The target is a DUF6968 domain-containing protein from Pseudomonadota.

Target sequence: MAVGQLNQNWIAQRTLLAMDADGREFALTFGVGAPYETGTGECACAVLLDGLERAPHVLFGVDTWQALQLGVQFAIHMLQGFVAQGGQLLWPQEREPMAISELIPAMLPPLAR

Starting minibinder sequence: MTVIELLESRENGPDAATQLRSLAVQEIAGFSYLARSNPREAARQIEEISREAERVLREDRGLSRRMRKAIEVVLSQLRSFLENLRSR

Here is the predicted structure of the unmutated complex.
Amino acid sequence: MAVGQLNQNWIAQRTLLAMDADGREFALTFGVGAPYETGTGECACAVLLDGLERAPHVLFGVDTWQALQLGVQFAIHMLQGFVAQGGQLLWPQEREPMAISELIPAMLPPLAR
Amino acid sequence: MTVIELLESRENGPDAATQLRSLAVQEIAGFSYLARSNPREAARQIEEISREAERVLREDRGLSRRMRKAIEVVLSQLRSFLENLRSR
């Protein structure tokens, strides 16, 4: 399936305010589409990065669970790269800096009984 | 740790297969940024990873089924990424 033929509904997405190293502000929307079987032995998940990438990326996994997980990981890595290159990510209404860790809570250890 | 380093370590456990795919995704994100200023170097590094992965599939007789599948998925991923770079 060619990328230009993906008419996917995004199943989850978020829009942030981004500021690049030159101080230019833009809307950055990231998200994932429903993972699917490719028909050639792997599964795929489209990743939206509007504002950072011209077209969605497609991430592969051995099943739909893994394709989704890897898609989310890819989105997070791309946001991390933007910050590493001097970019800032802001909450749109508050215009306050957002740490990438706020997007993915750390897993907590199991609660003691 | 890099994808090439993991491939050369010869680890075959279930954690290695999962780690390989996660490392590949992390590296592809880095290649997306590298390609913005140096697309030829990004392509060269992707091709280097692909060659090592193909060599391991061909030559490593102790490769578990899960690790073999993980490497095959990484190869498909790298091909897809190269196609994306060329369509820019």

Every structure and binding outcome here comes from computation, not from experiment.

## Candidate 1: positions 25, 29 and 69

With binder valine 25 to tryptophan, alanine 29 to glutamate and lysine 69 to tyrosine, affinity is estimated to be far lower than that of the starting design, which remains the parent sequence. Val25 normally nestles among target Leu59, Leu70, Gln73 and Phe74, and Ala29 against target Phe74, His77 and Met78. The candidate cannot be placed reliably. Bulk and charge probably suit this largely hydrophobic patch poorly, but no substitution is isolated.

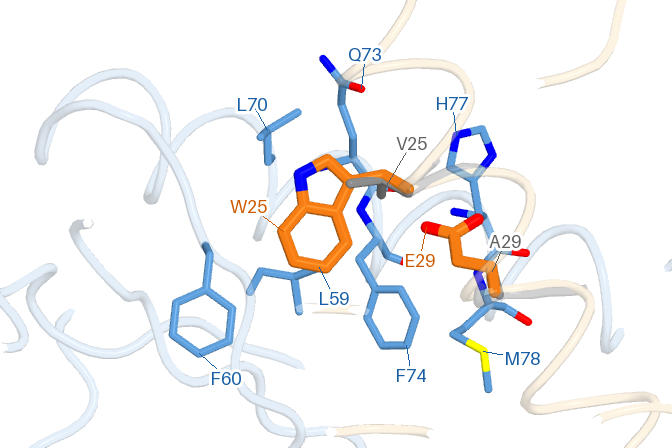
Valine 25 to tryptophan and alanine 29 to glutamate, overlaid on the parent pose, with old side chains gray, new ones orange and target residues, including Leu70, Phe74 and Met78, blue. Only one of the repeated predictions is pictured each time, with dashes for its possible hydrogen bonds; the text counts only contacts that most of the models share.

## Candidate 2: position 25

Changing valine 25 to leucine makes the predicted grip far looser. Leucine still meets target Leu59, Leu70 and Phe74 but loses Gln73, while binder Val73 parts from target Gly61. Both side chains are hydrophobic, so the site appears to select for shape, preferring compact, beta-branched valine. Val25 stays.

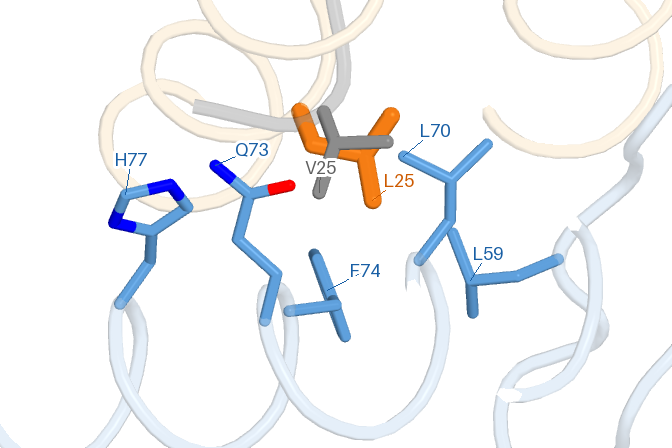
Valine 25 to leucine among target Leu59, Leu70, Gln73 and Phe74.

## Candidate 3: position 26

For modelled binding, glutamine 26 to arginine is essentially inconsequential. Either side chain rests against target His77, and the added charge finds no new partner. The parent sequence is kept.

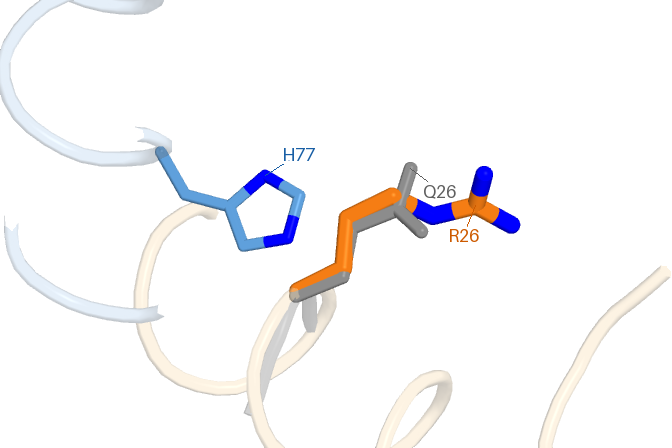
Glutamine 26 to arginine beside target His77.

## Candidate 4: positions 26, 36 and 77

Combining glutamine 26 to tyrosine, arginine 36 to tryptophan and glutamine 77 to leucine gives a far lower estimated affinity, and none is kept. Tyr26 still meets target His77. Trp36 only grazes target Leu52, giving up arginine's hydrogen bond to that backbone and its salt bridge with target Glu53. Leu77 touches target Leu59 but cannot replace glutamine's hydrogen bonds to the backbone of target Val58 and Phe60.

Binder Arg21 and Lys69 also pick up target Glu42, while contacts with target Gly41, Gly61 and Val62 are lost. The missing polar bonds are a plausible cause, though their individual costs are unknown.

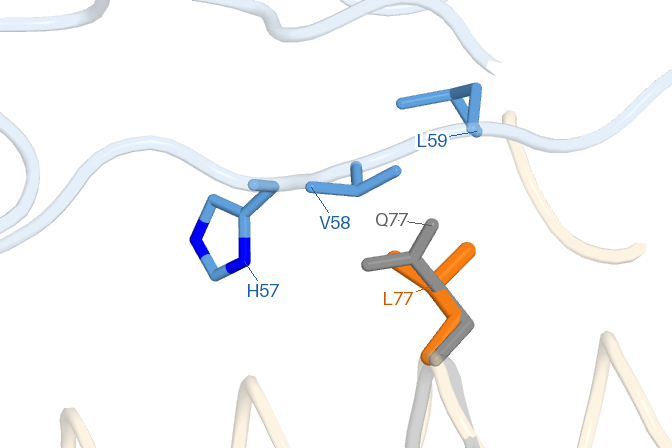
Glutamine 77 to leucine near target His57, Val58 and Leu59, with the old binder overlaid on the new pose.

## Candidate 5: position 21

With arginine 21 to alanine, the predicted grip is tighter, and this candidate becomes the parent sequence. Arginine lies against target Val62, Gln66 and Leu70 and hydrogen bonds to Gln66. Alanine keeps only Leu70, but binder Val73 now reaches target Val62. The long, charged side chain may cost more in crowding or desolvation than its contacts repay.

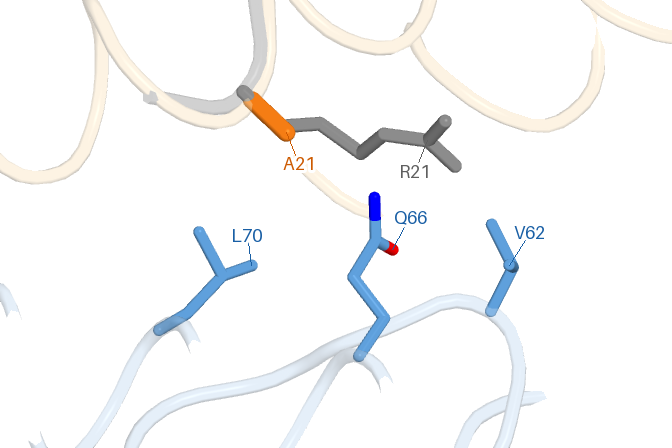
Arginine 21 to alanine beside target Val62, Gln66 and Leu70.

## Candidate 6: position 84

Changing asparagine 84 to histidine has little effect on computed binding. Asparagine skims target Pro56 and His57, whereas histidine sits more fully against His57. The closer contact brings no evident benefit, so Asn84 stays.

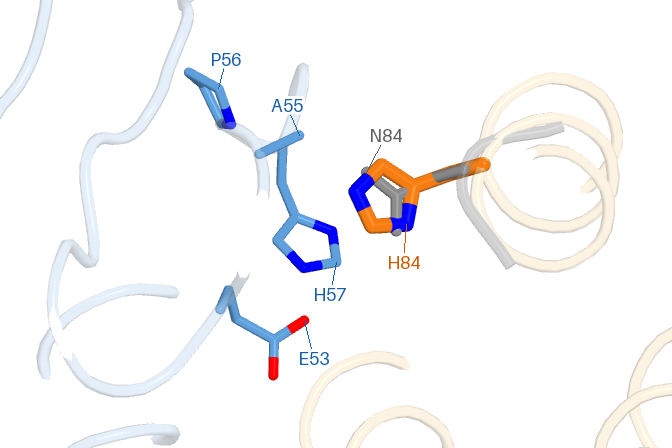
Asparagine 84 to histidine near target Pro56 and His57.

## Candidate 7: positions 32, 46 and 77

With serine 32 to valine, isoleucine 46 to alanine and glutamine 77 to asparagine, affinity is estimated to be higher, and all three enter the parent sequence. Val32 adds target His57 and Phe74 to the existing Met78 contact. Position 46, in the binder's third helix, has no stable target contact before or after.

Asn77 still lies along target Leu59 and Phe60 and bonds to the Phe60 backbone, while binder Ser80 takes over the bond to the target's Val58 backbone. Binder Ser76 gains a hydrogen bond to target Glu42, although binder Lys69, Val73 and Phe81 lose target Gly41, Phe60 and His57, respectively. The shorter amide may reseat the fourth helix along the target strand, but Ala46 could also contribute indirectly.

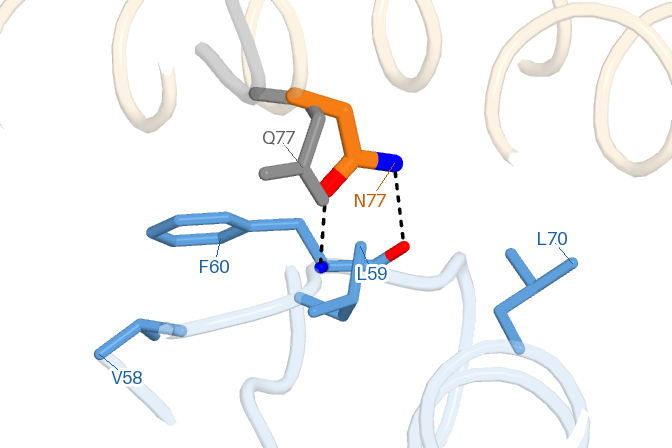
Glutamine 77 to asparagine along target Val58, Leu59 and Phe60.

## Candidate 8: position 32

Reverting valine 32 to serine leaves the modelled grip about as tight as before. Serine keeps target Met78 and gives up His57 and Phe74. Those extra contacts therefore seem dispensable, pointing to Asn77, Ala46 or both as the source of the preceding gain. The parent sequence retains Val32.

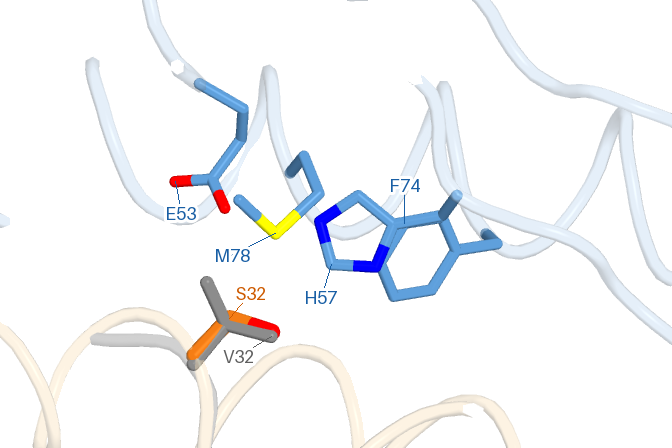
Valine 32 to serine near target His57, Phe74 and Met78.

## Candidate 9: positions 69, 72 and 77

Together, lysine 69 to leucine, glutamate 72 to lysine and asparagine 77 to valine harm predicted binding and are dropped. Position 69 still just brushes target Val62, and position 72 loses a marginal contact with target Glu42. Val77 touches target Phe60 but loses both the bond to its backbone and the contact with Leu59. These losses are the likeliest cause, even though binder Val73 regains target Phe60.

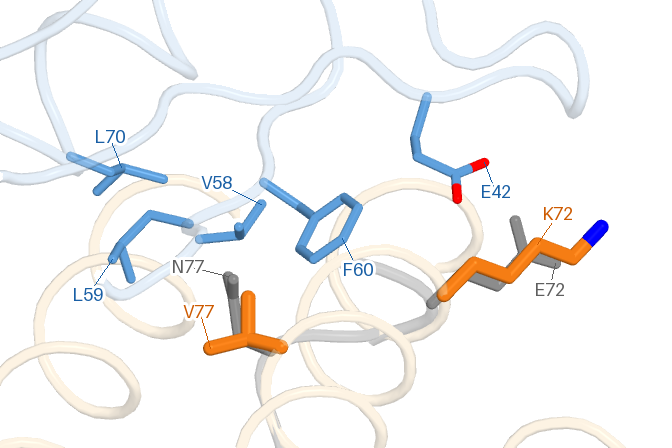
Asparagine 77 to valine and glutamate 72 to lysine, with target Glu42, Leu59 and Phe60.

## Candidate 10: positions 32, 33 and 73

For valine 32 to asparagine, tyrosine 33 to tryptophan and valine 73 to alanine, estimated affinity is close to that of the parent sequence, which stands. Trp33 preserves tyrosine's contacts with target Met78, Gly81, Phe82 and Gln85 and adds Leu52, but loses the hydrogen bond to the Phe82 backbone. Asn32 retains only target Met78, Ala73 only target Gly61, and binder Val25 and Asn77 part from target Leu59. The larger ring may offset these losses, or they may matter little.

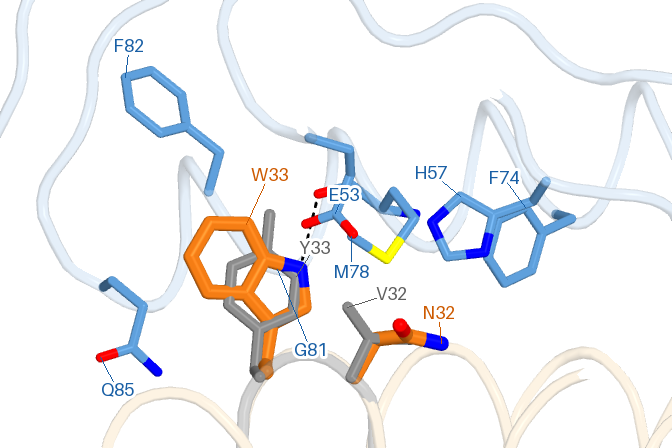
Tyrosine 33 to tryptophan and valine 32 to asparagine near target Phe74, Met78, Phe82 and Gln85.

## Candidate 11: positions 25, 77 and 80

With valine 25 to aspartate, asparagine 77 to leucine and serine 80 to tyrosine, the expected grip is far looser, and the candidate is discarded. Asp25 bonds to the backbone of target Phe74 but loses Leu59, and a carboxylate is probably costly to bury here. Leu77 and Tyr80 lie against the target strand without the former backbone bonds to Phe60 and Val58, and binder Ser76 loses its bond to target Glu42. Any of these changes could contribute.

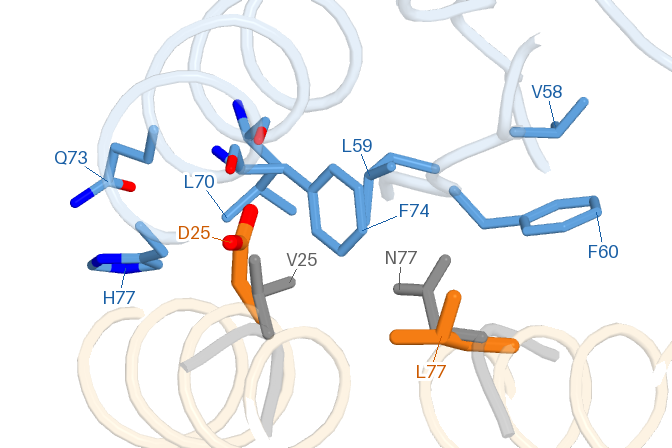
Valine 25 to aspartate and asparagine 77 to leucine among target Leu59, Phe60, Leu70 and Phe74.

## Candidate 12: positions 21, 36 and 88

Alanine 21 to glutamate, arginine 36 to tyrosine and arginine 88 to lysine are jointly about neutral for predicted binding and are not adopted. Glu21 keeps target Leu70 and bonds to Gln66. Tyr36 preserves the bond to the target's Leu52 backbone and replaces the Glu53 salt bridge with a hydrogen bond, while Lys88 maintains its own bridge to target Glu53. Binder Val32 loses target His57. Hydrogen bonding may matter more than charge at position 36.

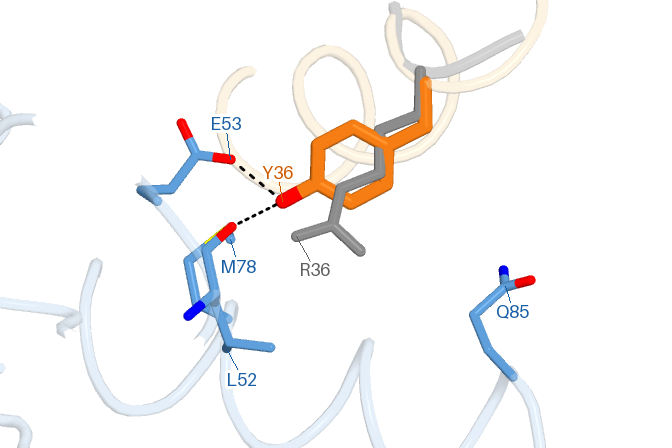
Arginine 36 to tyrosine beside target Leu52 and Glu53.

## Candidate 13: position 72

After glutamate 72 to aspartate, estimated affinity stays near that of the parent sequence. Glutamate only skirts target Glu42, a like charge, so the shorter aspartate probably sacrifices little by losing touch. Glu72 stays.

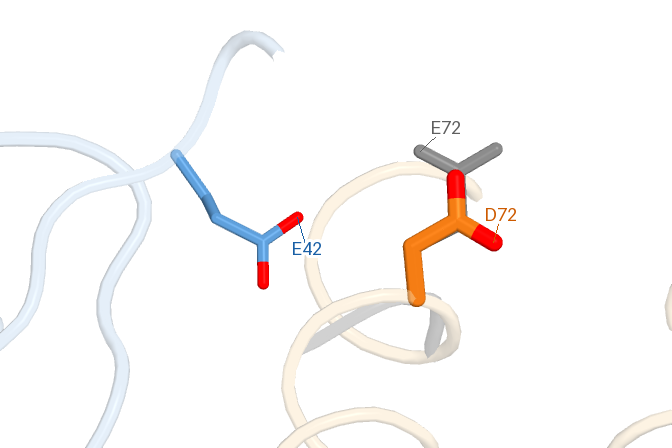
Glutamate 72 to aspartate near target Glu42.

## Candidate 14: positions 21, 72 and 80

Alanine 21 to leucine, glutamate 72 to glutamine and serine 80 to glutamine leave the computed grip much the same, and none carries forward. Leu21 still meets target Leu70, and Gln72 has no lasting partner. Gln80 keeps target Phe60 but loses the Val58 backbone bond, suggesting that this bond is expendable. Binder Asn77 loses target Leu59, while binder Lys69 and Val73 gain target Val62 and Phe60, respectively, perhaps compensating.

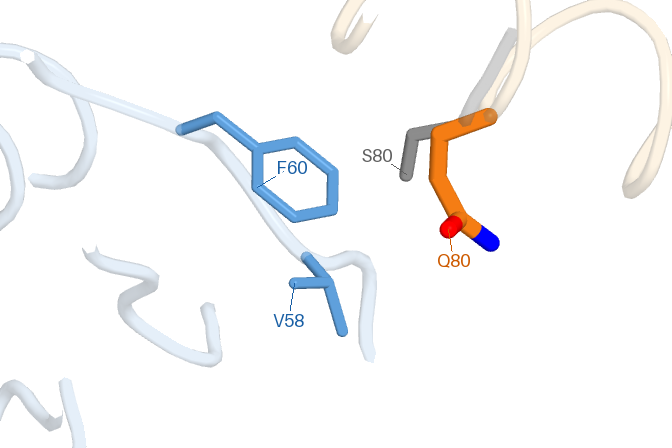
Serine 80 to glutamine beside target Val58 and Phe60.

## Candidate 15: position 76

For modelled binding, serine 76 to methionine makes little difference. Methionine keeps target Phe60 and leans on Glu42 in place of hydrogen bonding to it, while binder Val25 loses target Leu59. The exchange appears roughly even, and Ser76 stays.

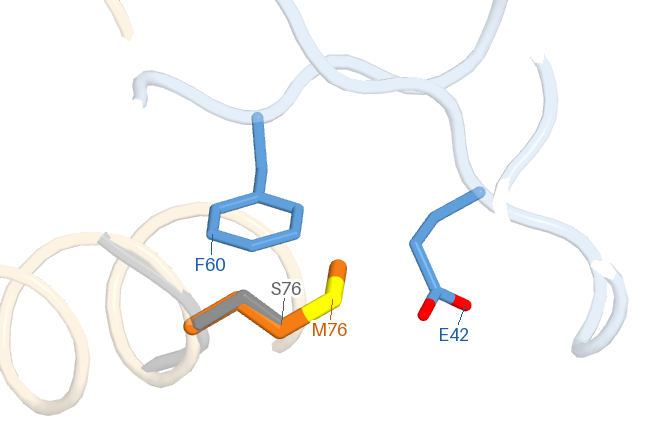
Serine 76 to methionine beside target Glu42 and Phe60.

## Candidate 16: positions 69, 72 and 88

With lysine 69 to tyrosine, glutamate 72 to arginine and arginine 88 to glutamine, affinity is estimated to be similar, so the parent sequence stands. Tyr69 settles against target Val62, while Arg72 only grazes target Glu42 despite their opposite charges. Gln88 gives up the salt bridge with target Glu53, which is either a minor loss or one the other substitutions may balance.

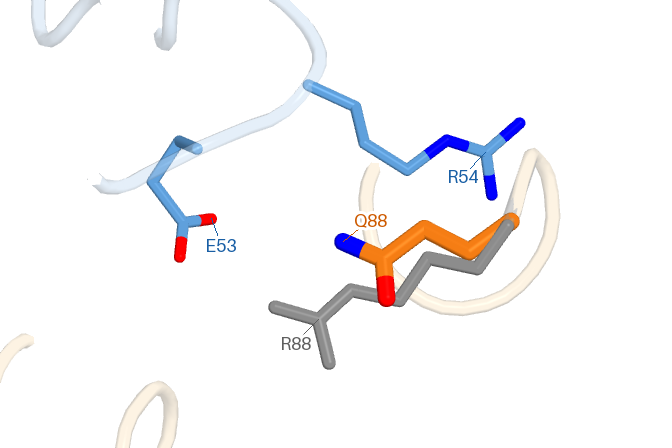
Arginine 88 to glutamine near target Glu53 and Arg54.

## Candidate 17: positions 25, 29 and 88

Valine 25 to isoleucine, alanine 29 to lysine and arginine 88 to glutamate loosen the predicted grip and are dropped. Ile25 and Lys29 keep the same target neighbours as their predecessors. Glu88 loses the salt bridge with target Glu53, and binder Asn77 loses target Leu59. Repulsion at position 88 or crowding at 25 and 29 could be responsible, but the contacts do not settle which.

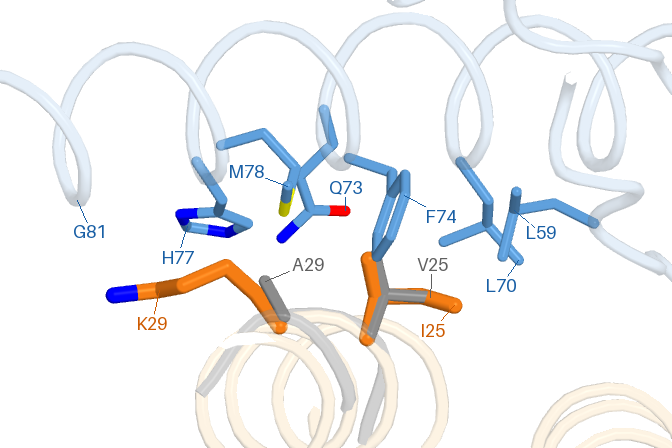
Valine 25 to isoleucine and alanine 29 to lysine against target Leu70, Phe74, His77 and Met78.

## The resulting design

The best design is candidate 7, predicted to bind far better than the start, with a confidently modelled interface. It carries arginine 21 to alanine, serine 32 to valine, isoleucine 46 to alanine and glutamine 77 to asparagine.

Final sequence: MTVIELLESRENGPDAATQLASLAVQEIAGFVYLARSNPREAARQAEEISREAERVLREDRGLSRRMRKAIEVVLSNLRSFLENLRSR

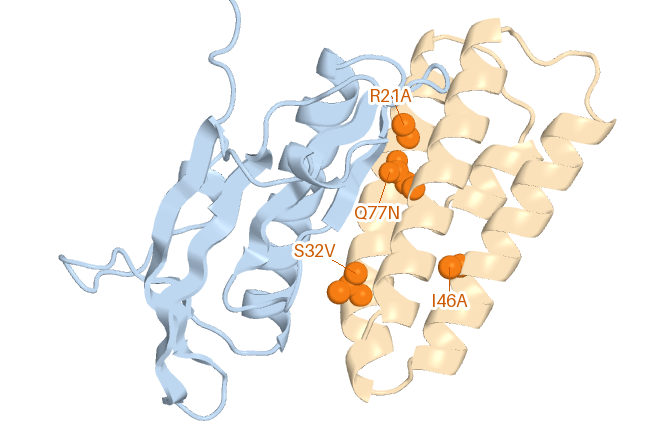
The whole final complex, with the target pale blue, the binder pale orange and side chains that differ from the start as orange spheres.

## What this target wants

On the binder's second helix, the predictions favor compact nonpolar residues, Val25 and Ala29, against the target surface around Leu70, Phe74 and Met78. They favor alanine over arginine at binder position 21, although glutamate and leucine are tolerated in combinations. An aromatic ring at 33 covers target Met78 and Phe82, and a hydrogen bond donor at 36, arginine or tyrosine, reaches target Leu52 and Glu53.

On the fourth helix, they favor an amide at position 77, asparagine in the best design, that bonds to the target's Phe60 backbone. Binder positions 26, 32, 72, 76 and 84 each tolerate the single substitution tried, and extra contacts there bring no clear predicted gain.

The clearest thing to avoid is leucine at position 25. Combined substitutions also argue, less directly, against bulk or charge at 25 and 29, hydrophobic replacements at 77, losing the polar bonds at 36, and an acid at 88 near target Glu53.